The target was a HIT domain-containing protein from Planctomycetota.

Target sequence: MSGPCIFCKITEGVIPSRRIYSDEHCTAFLDIAPLAPGHTLVVPRQHVTNLLDCSADALAAVTRALPRLATALVAATGATGLNLLQNSGASSGQVVMHLHFHLIPRRDGDGLGYRWNAGSYAPGEAESLQDLLIKQLQS

Starting nanobody sequence: QVQLQESGGGLVQPGGSLRLSCAASGSISRFLMMGWYRQPPGKQREWVATIFANGITEYADSVKGRFAISRDNAKNTVYLQMNDLKPEDTAVYYCNAENRHRESWGQGTQVTVSS

In silico complex, binder last:
């Protein structure tokens, strides 16, 4: 039997948070270890692990709030950019196994290490992967 | 990365008591919840008890009323007081700590309840 979920307890009000938004589908609150001022977590009230086990309807209900929250964050912080990040699985950095979206205000020169090493495909490799992915989506 | 070390396990008779300790190598104030899990012989690991940063506690039904979890932030330690122990409580007990970005586990301590 698995133990309690931190984000379930936050959405239920058992664990306090700096909440900025709540509706019947989700709660949004400040991250206590922010990458930038205004770093916000948006969390569905329903417990689902991540994007890979979330129904389309549940995802739509939560993500409907993101544009309003993003606009408010930019206005309040004066950020010139914004990252929307969702991690699915330990390899991507997911620790709390309850779906959550990060809204991270950004500025030129903010010092956040968000630069990925870009790669390239060998001849024919991208085409082969494209074909495989298309077939997977037809299953 | 905080390291967790359990101690206080051992052999005890039914009806007896033990107090487990989980010492952290650094501050435990960053964890939003800490808890105990156990793995009985031949079974999957199961949740036992949790203490949240605000002091609220929760227990699995099988231990409620017999076990008490507590924490001492000054000593960076979490405790599990186990009373009225039963043979079914025999297991390796693991300490766990979690925040929004990291999860840590201890190596485990054996508790054996046998006459």
């Amino acid at each position: 039997m698995s133990g309690p979920c931190i984000f379930c307890k936050i959405t239920e009000g058992v664990i306090p948070s700096r909440r900025i938004y709540s509706d019947e589908h989700c709660t949004a609150f400040l991250d206590i270890a922010p990458l930038a001022p205004g770093h916000t977590l948006v969390v569905p009230r329903q417990h689902v692990t991540n994007l890979l086990d979330c129904s389309a309807d549940a995802l739509a209900a939560v993500t409907r709030a993101l544009p309003r929250l993003a606009t408010a964050l930019v206005a309040a912080t004066g950020a010139t950019g914004l990252n929307l990040l969702q991690n699915s699985g330990a390899s991507s950095g997911q620790v709390v196994m309850h779906l959550h979206f990060h809204l991270i205000p950004r500025r030129d020169g903010d010092g956040l290490g968000y630069r990925w090493n870009a790669g390239s495909y060998a001849p024919g490799e991208a085409e082969s992967l494209q074909d495989l992915l298309i077939k997977q989506l037809q299953s | 990365q905080v390291q967790l070390q359990e101690s206080g396990g051992g052999l005890v008779q039914p009806g007896g008591s033990l107090r487990l300790s989980c010492a952290a190598s650094g501050s435990i104030s960053r964890f939003l919840m800490m808890g105990w899990y156990r793995q009985p012989p031949g079974k999957q690991r199961e949740w036992v008890a949790t203490i949240f940063a605000n002091g609220i506690t929760e227990y699995a039904d099988s231990v409620k009323g017999r076990f008490a979890i507590s924490r001492d932030n000054a000593k960076n330690t979490v405790y599990l007081q186990m009373n009225d122990l039963k043979p079914e409580d025999t297991a390796v007990y693991y300490c766990n700590a979690e925040n929004r970005h990291r999860e840590s586990w201890g190596q485990g301590t054996q508790v054996t309840v046998s006459s």

All structures and changes in binding described here were computed, not measured.

With the mutation E58R in CDR2 (numbering runs sequentially along each chain), predicted binding to the target dropped sharply. The binder's Glu58 had formed a salt bridge with Lys9, on a target helix, whereas the arginine could not be placed with confidence. Reversing the charge probably turned an attraction into a repulsion. The starting design remained the template, the best design so far on which each new variant was built.

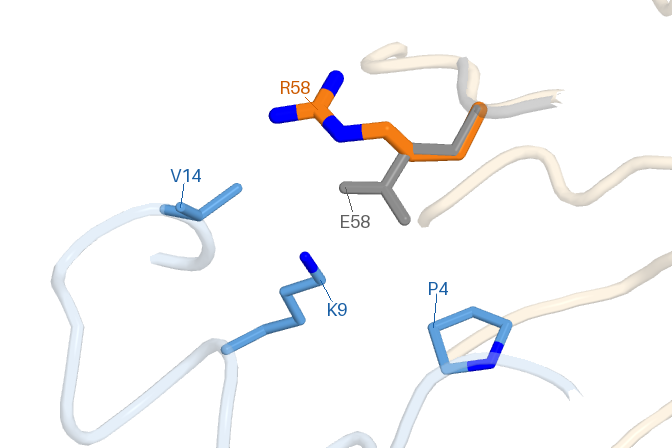
E58R is overlaid on the earlier design's pose near target Pro4, Lys9 and Val14, with the old side chain gray, the new one orange and target residues blue. These views use one predicted model apiece and draw its polar contacts as dashes; only those that persist from model to model count as bonds in the text.

For the variant combining R100F and H101Y in CDR3, the prediction was a large gain in binding over the template. Arg100 had lain against the target's Phe7, Phe29, Ile32 and Leu41 and hydrogen-bonded to the backbone of Leu30. Phe100 gave up that bond, kept the nonpolar contacts and added target Ile6, Ile10 and Asp31. Next door, His101 had only grazed the target, while Tyr101 hydrogen-bonded to its Asp31 and rested against Asp31, Ala33 and His102.

A phenyl ring probably suited this largely hydrophobic patch better than a charged side chain, and the tyrosine supplied a polar link beside it. The gain could not be divided between the mutations, and both entered the template.

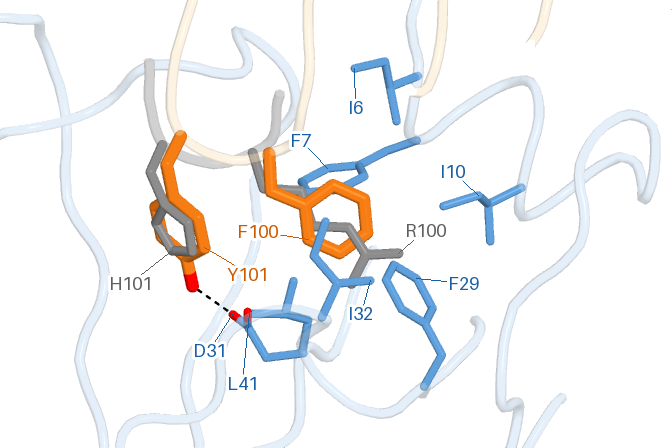
R100F and H101Y are shown with target Ile6, Phe7, Ile10, Phe29, Asp31, Ile32 and Leu41.

After F52H in CDR2 and Y101S in CDR3, the modelled interface was plausibly much less stable. His52 kept the contacts of Phe52 with target Lys9 and Ile15 but lost Pro4, and Ser101 only brushed target Val95, with no hydrogen bond to Asp31. Elsewhere, the binder's Asn54 and Ile56 parted from target Pro16 and Val14, while its Leu32 and Glu58 gained contact with target Ile32 and Pro4. Either of the smaller, more polar side chains could have been responsible, and neither was kept.

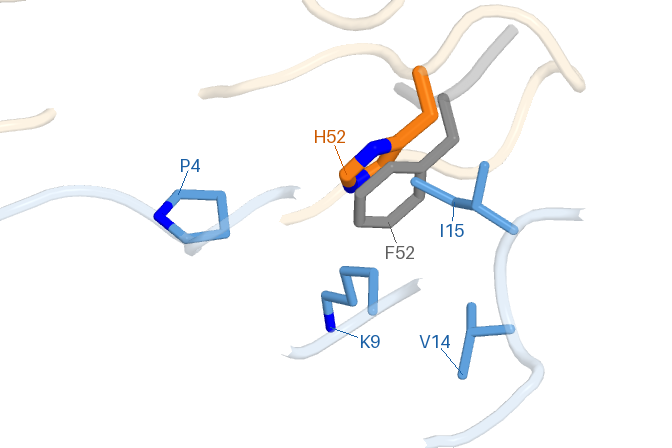
F52H is shown with target Pro4, Lys9, Val14 and Ile15.

Given F52A alone, computed binding fell steeply. The phenylalanine ring had spanned target Pro4, Lys9 and Ile15, and the alanine had no well-defined placement. A methyl group was presumably too small to cover this surface, where even lysine offers a hydrocarbon stem for packing. The template retained Phe52.

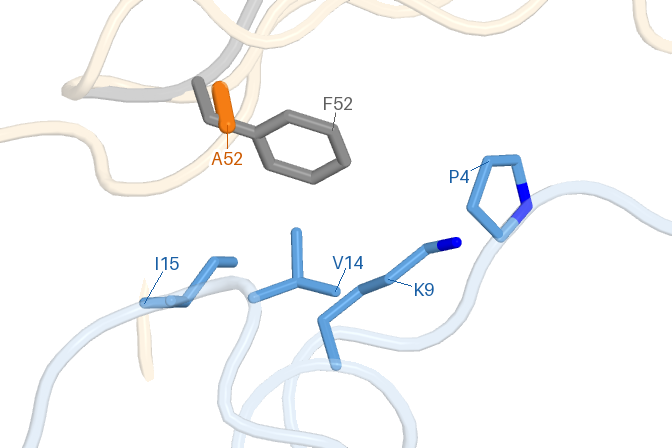
F52A is shown beside target Pro4, Lys9, Val14 and Ile15.

When the F52Y variant was examined, the result was approximate parity with the template in predicted binding. Tyrosine preserved the ring's contacts with target Pro4, Lys9 and Ile15 and also reached Val14. The site apparently had room for a hydroxyl group but drew no clear benefit from it, and the template was unchanged.

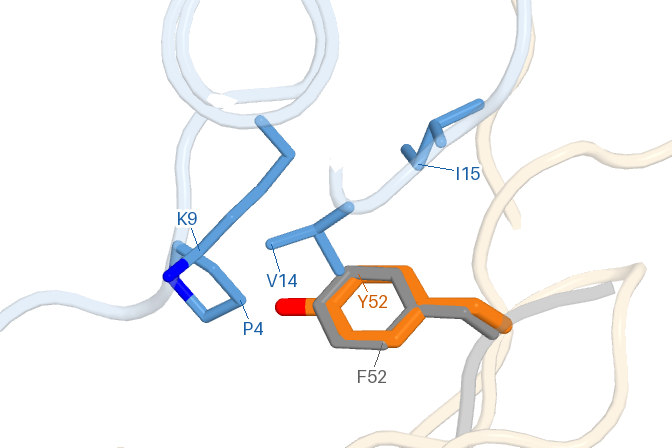
F52Y is shown against target Pro4, Lys9, Val14 and Ile15.

The interface after E58G was predicted to be far less stable. Glycine removed the salt bridge to target Lys9 and made no persistent contact of its own. Added backbone flexibility may have contributed, but the losses on both removing and reversing the charge suggested that the ion pair itself mattered. Glu58 stayed.

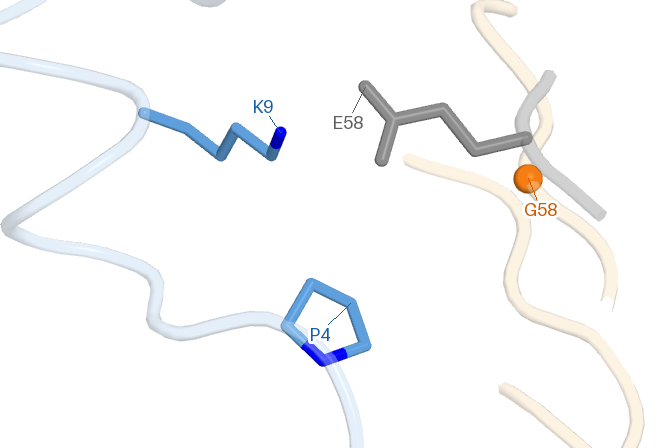
E58G is shown with target Pro4 and Lys9.

With E98Q in CDR3, predicted binding rose. Glutamate and glutamine both lay against target Ile6, so the contacts did not explain the difference. One possibility was that a neutral amide cost less to withdraw from water beside a hydrophobic residue than a carboxylate did. Gln98 was carried into the template.

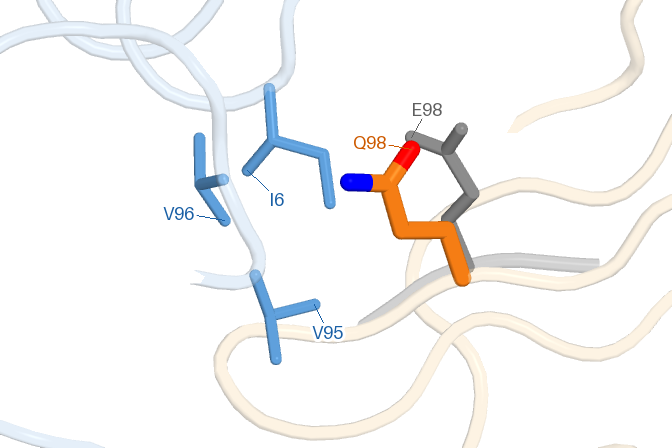
E98Q is shown with target Ile6, Val95 and Val96.

For F52Y together with the CDR3 mutation E103N, the computed result was a gain in binding over the template. Tyr52 kept target Lys9 and Ile15 and exchanged Pro4 for Val14, while binder residue 103 only skimmed target Val95 before and after. Because F52Y had made little difference on an earlier template, removing the charge at 103 may have helped, but that mutation was not tested alone. Both were carried forward.

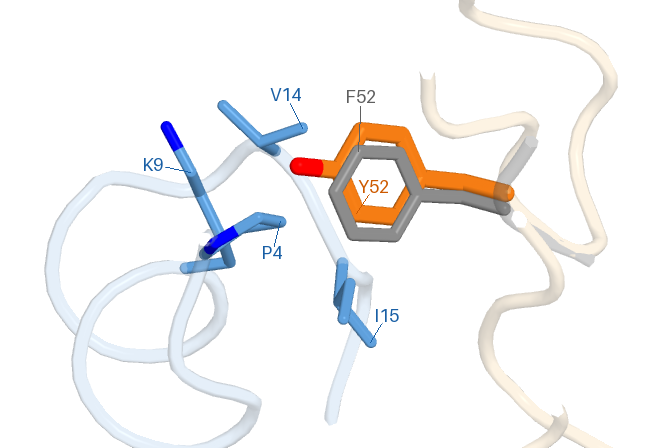
F52Y, from the variant also carrying E103N, is shown with target Pro4, Lys9, Val14 and Ile15.

Following T50F in CDR2 and F100V in CDR3, the modelled complex was plausibly much less stable. Phe50 met target Pro4 as threonine had, finding no new partner for its extra bulk. Val100 held on to target Phe7 and Leu41 but lost Ile6, Ile10, Phe29, Asp31 and Ile32. Poor coverage of the hydrophobic patch was a likely cause, though crowding at position 50 could also have contributed. Neither mutation was adopted.

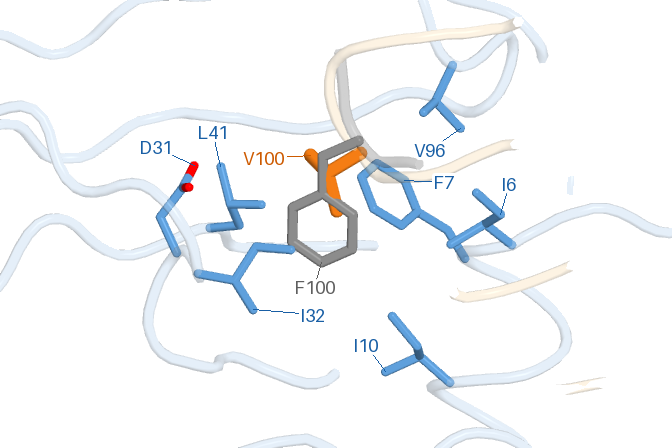
F100V is shown with target Ile6, Phe7, Ile10, Asp31, Ile32, Leu41 and Val96.

Given R102I in CDR3, expected binding stayed about level. Arginine and isoleucine each made only glancing contact with target Val95, and the binder's Ile56 lost its contact with target Val14. Extra hydrophobicity probably offered little at a position so loosely engaged, and the template kept Arg102.

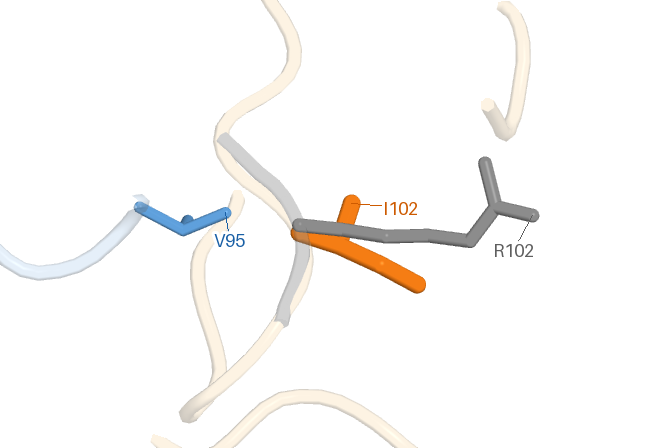
R102I is shown beside target Val95.

The variant pairing Q98Y with R102Y showed a large predicted loss of binding relative to the template. Tyr98 lay against target Val96 instead of Ile6, while Tyr102 remained at the fringe of Val95. The binder's Met33 also lost target Pro4, and its Tyr52 lost target Val14. The larger ring at 98 may have shifted the binder, although the two mutations were not separated. Both were discarded.

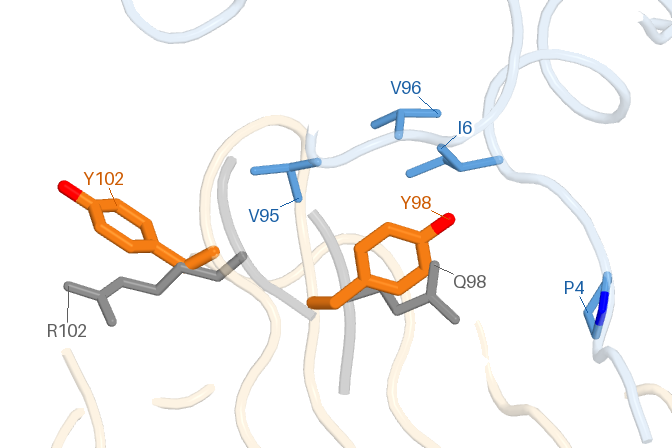
Q98Y and R102Y are shown with target Pro4, Ile6, Val95 and Val96.

After N99G in CDR3, the computed interface was plausibly less stable. Both residues made only marginal contact with target Ile6 and Val96, which left the loss unexplained. Glycine may have loosened the loop that presented the binder's Phe100 and Tyr101. Asn99 was retained.

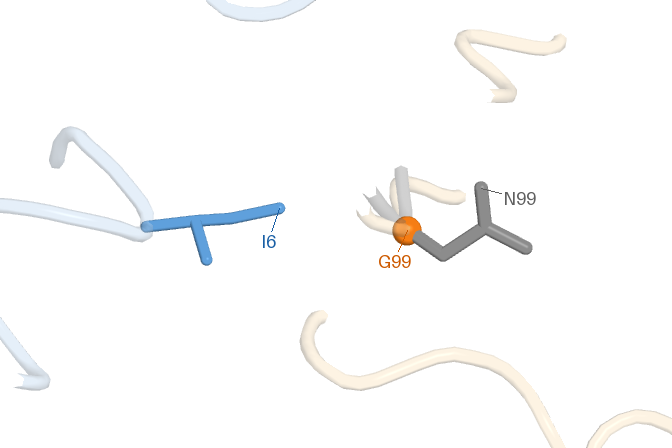
N99G is shown near target Ile6.

With Y101F, modelled binding dropped. In this template Tyr101 touched target Asp31 and Ala33 and hydrogen-bonded to the aspartate, whereas phenylalanine settled against Ile32 and Ala33 without that bond. Since the side chains differ only by a hydroxyl group, the comparison suggested that the hydrogen bond added something the ring alone could not. Tyr101 stayed.

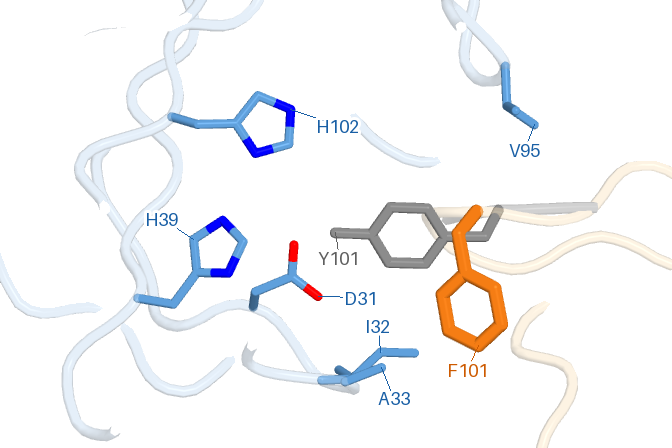
Y101F is shown with target Asp31, Ile32, Ala33, His39, Val95 and His102.

For the variant carrying Y52S and F100D, the prediction was a large loss of binding against the template. Ser52 kept target Ile15 but no longer reached Lys9 or Val14. Asp100 touched target Leu41 and hydrogen-bonded to target His102, but it abandoned most of the hydrophobic patch and brought a negative charge close to Asp31.

The binder also lost the contacts of its Met33 and Thr50 with target Pro4, and the hydrogen bond from its Asn54 to the backbone of target Val14. New contacts by its Asn54, Glu58 and Tyr101 evidently did not compensate. Lost aromatic packing and charge repulsion were both likely contributors, and the template stood.

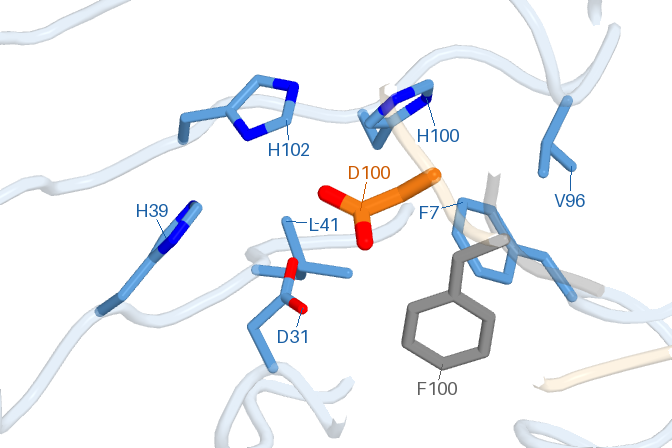
F100D is shown with target Phe7, Asp31, His39, Leu41, Val96, His100 and His102.

The interface after F100W was expected to be far less stable. Tryptophan lost target Ile6 but still touched Phe7, Ile10, Phe29, Asp31, Ile32 and Leu41, a modest change that hardly accounted for so large an effect. The bigger indole ring may have fitted awkwardly where a phenyl ring sat comfortably. Phe100 was kept.

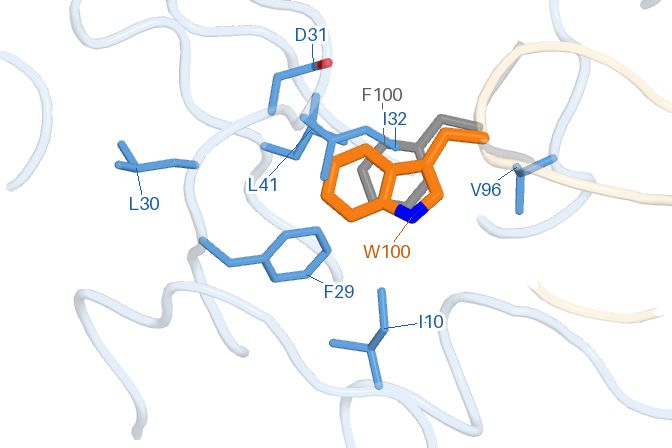
F100W is shown with target Ile10, Phe29, Leu30, Asp31, Ile32, Leu41 and Val96.

Given F100V alone, predicted binding fell. Of the target residues that phenylalanine had reached, valine touched only Phe7, suggesting that hydrophobic character was not enough without sufficient size. The loss was milder than when T50F accompanied this mutation on the same template, which hinted that Phe50 had carried a cost of its own. The variant was set aside.

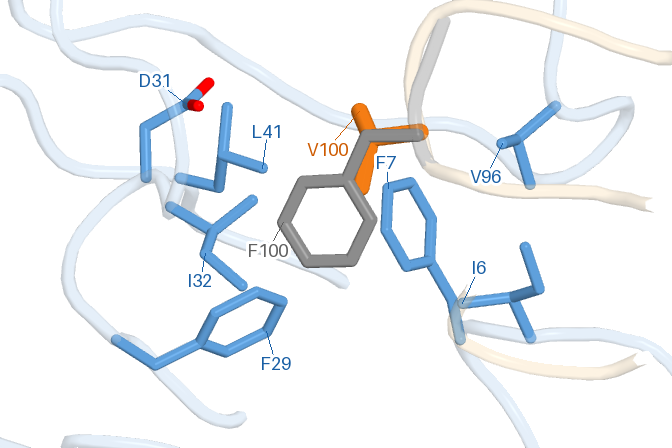
F100V is shown with target Ile6, Phe7, Phe29, Asp31, Ile32, Leu41 and Val96.

The best design overall carried F52Y, E98Q, R100F, H101Y and E103N. It was predicted to bind far better than the starting nanobody, and its interface was modelled with confidence.

Final sequence: QVQLQESGGGLVQPGGSLRLSCAASGSISRFLMMGWYRQPPGKQREWVATIYANGITEYADSVKGRFAISRDNAKNTVYLQMNDLKPEDTAVYYCNAQNFYRNSWGQGTQVTVSS

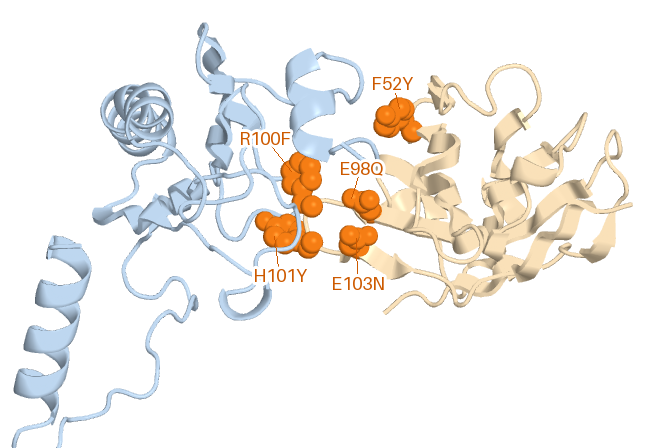
The whole final complex is shown with the target pale blue, the binder pale orange and the side chains that differ from the start as orange spheres.

The predictions favored a binder whose CDR3 covered the target's hydrophobic patch of Ile6, Phe7, Ile10, Phe29, Ile32 and Leu41 with a phenylalanine at position 100. Beside it, they favored a tyrosine at 101 to hydrogen-bond with target Asp31, and a neutral glutamine at 98 against target Ile6. In CDR2 they called for a glutamate at 58 to pair with target Lys9, and a phenylalanine or tyrosine at 52 to lie over Lys9 and Ile15. Around this core, the binder's Asn54 and Ile56 engaged target Val14, and its Met33, Tyr37, Trp47 and Thr50 met the target's N-terminal segment.

The changes disfavored on their own were removing or reversing the charge at binder position 58, shrinking 52 to alanine, placing valine or tryptophan at 100, deleting the hydroxyl at 101 and introducing glycine at 99. Aspartate at 100, histidine or serine at 52, serine at 101 and aromatic rings at 50 or 98 also looked unfavorable, though only in paired mutations. At the periphery, position 102 tolerated isoleucine and 103 accepted asparagine, while at the core predicted binding appeared to depend on a close match of size, charge and hydrogen bonding.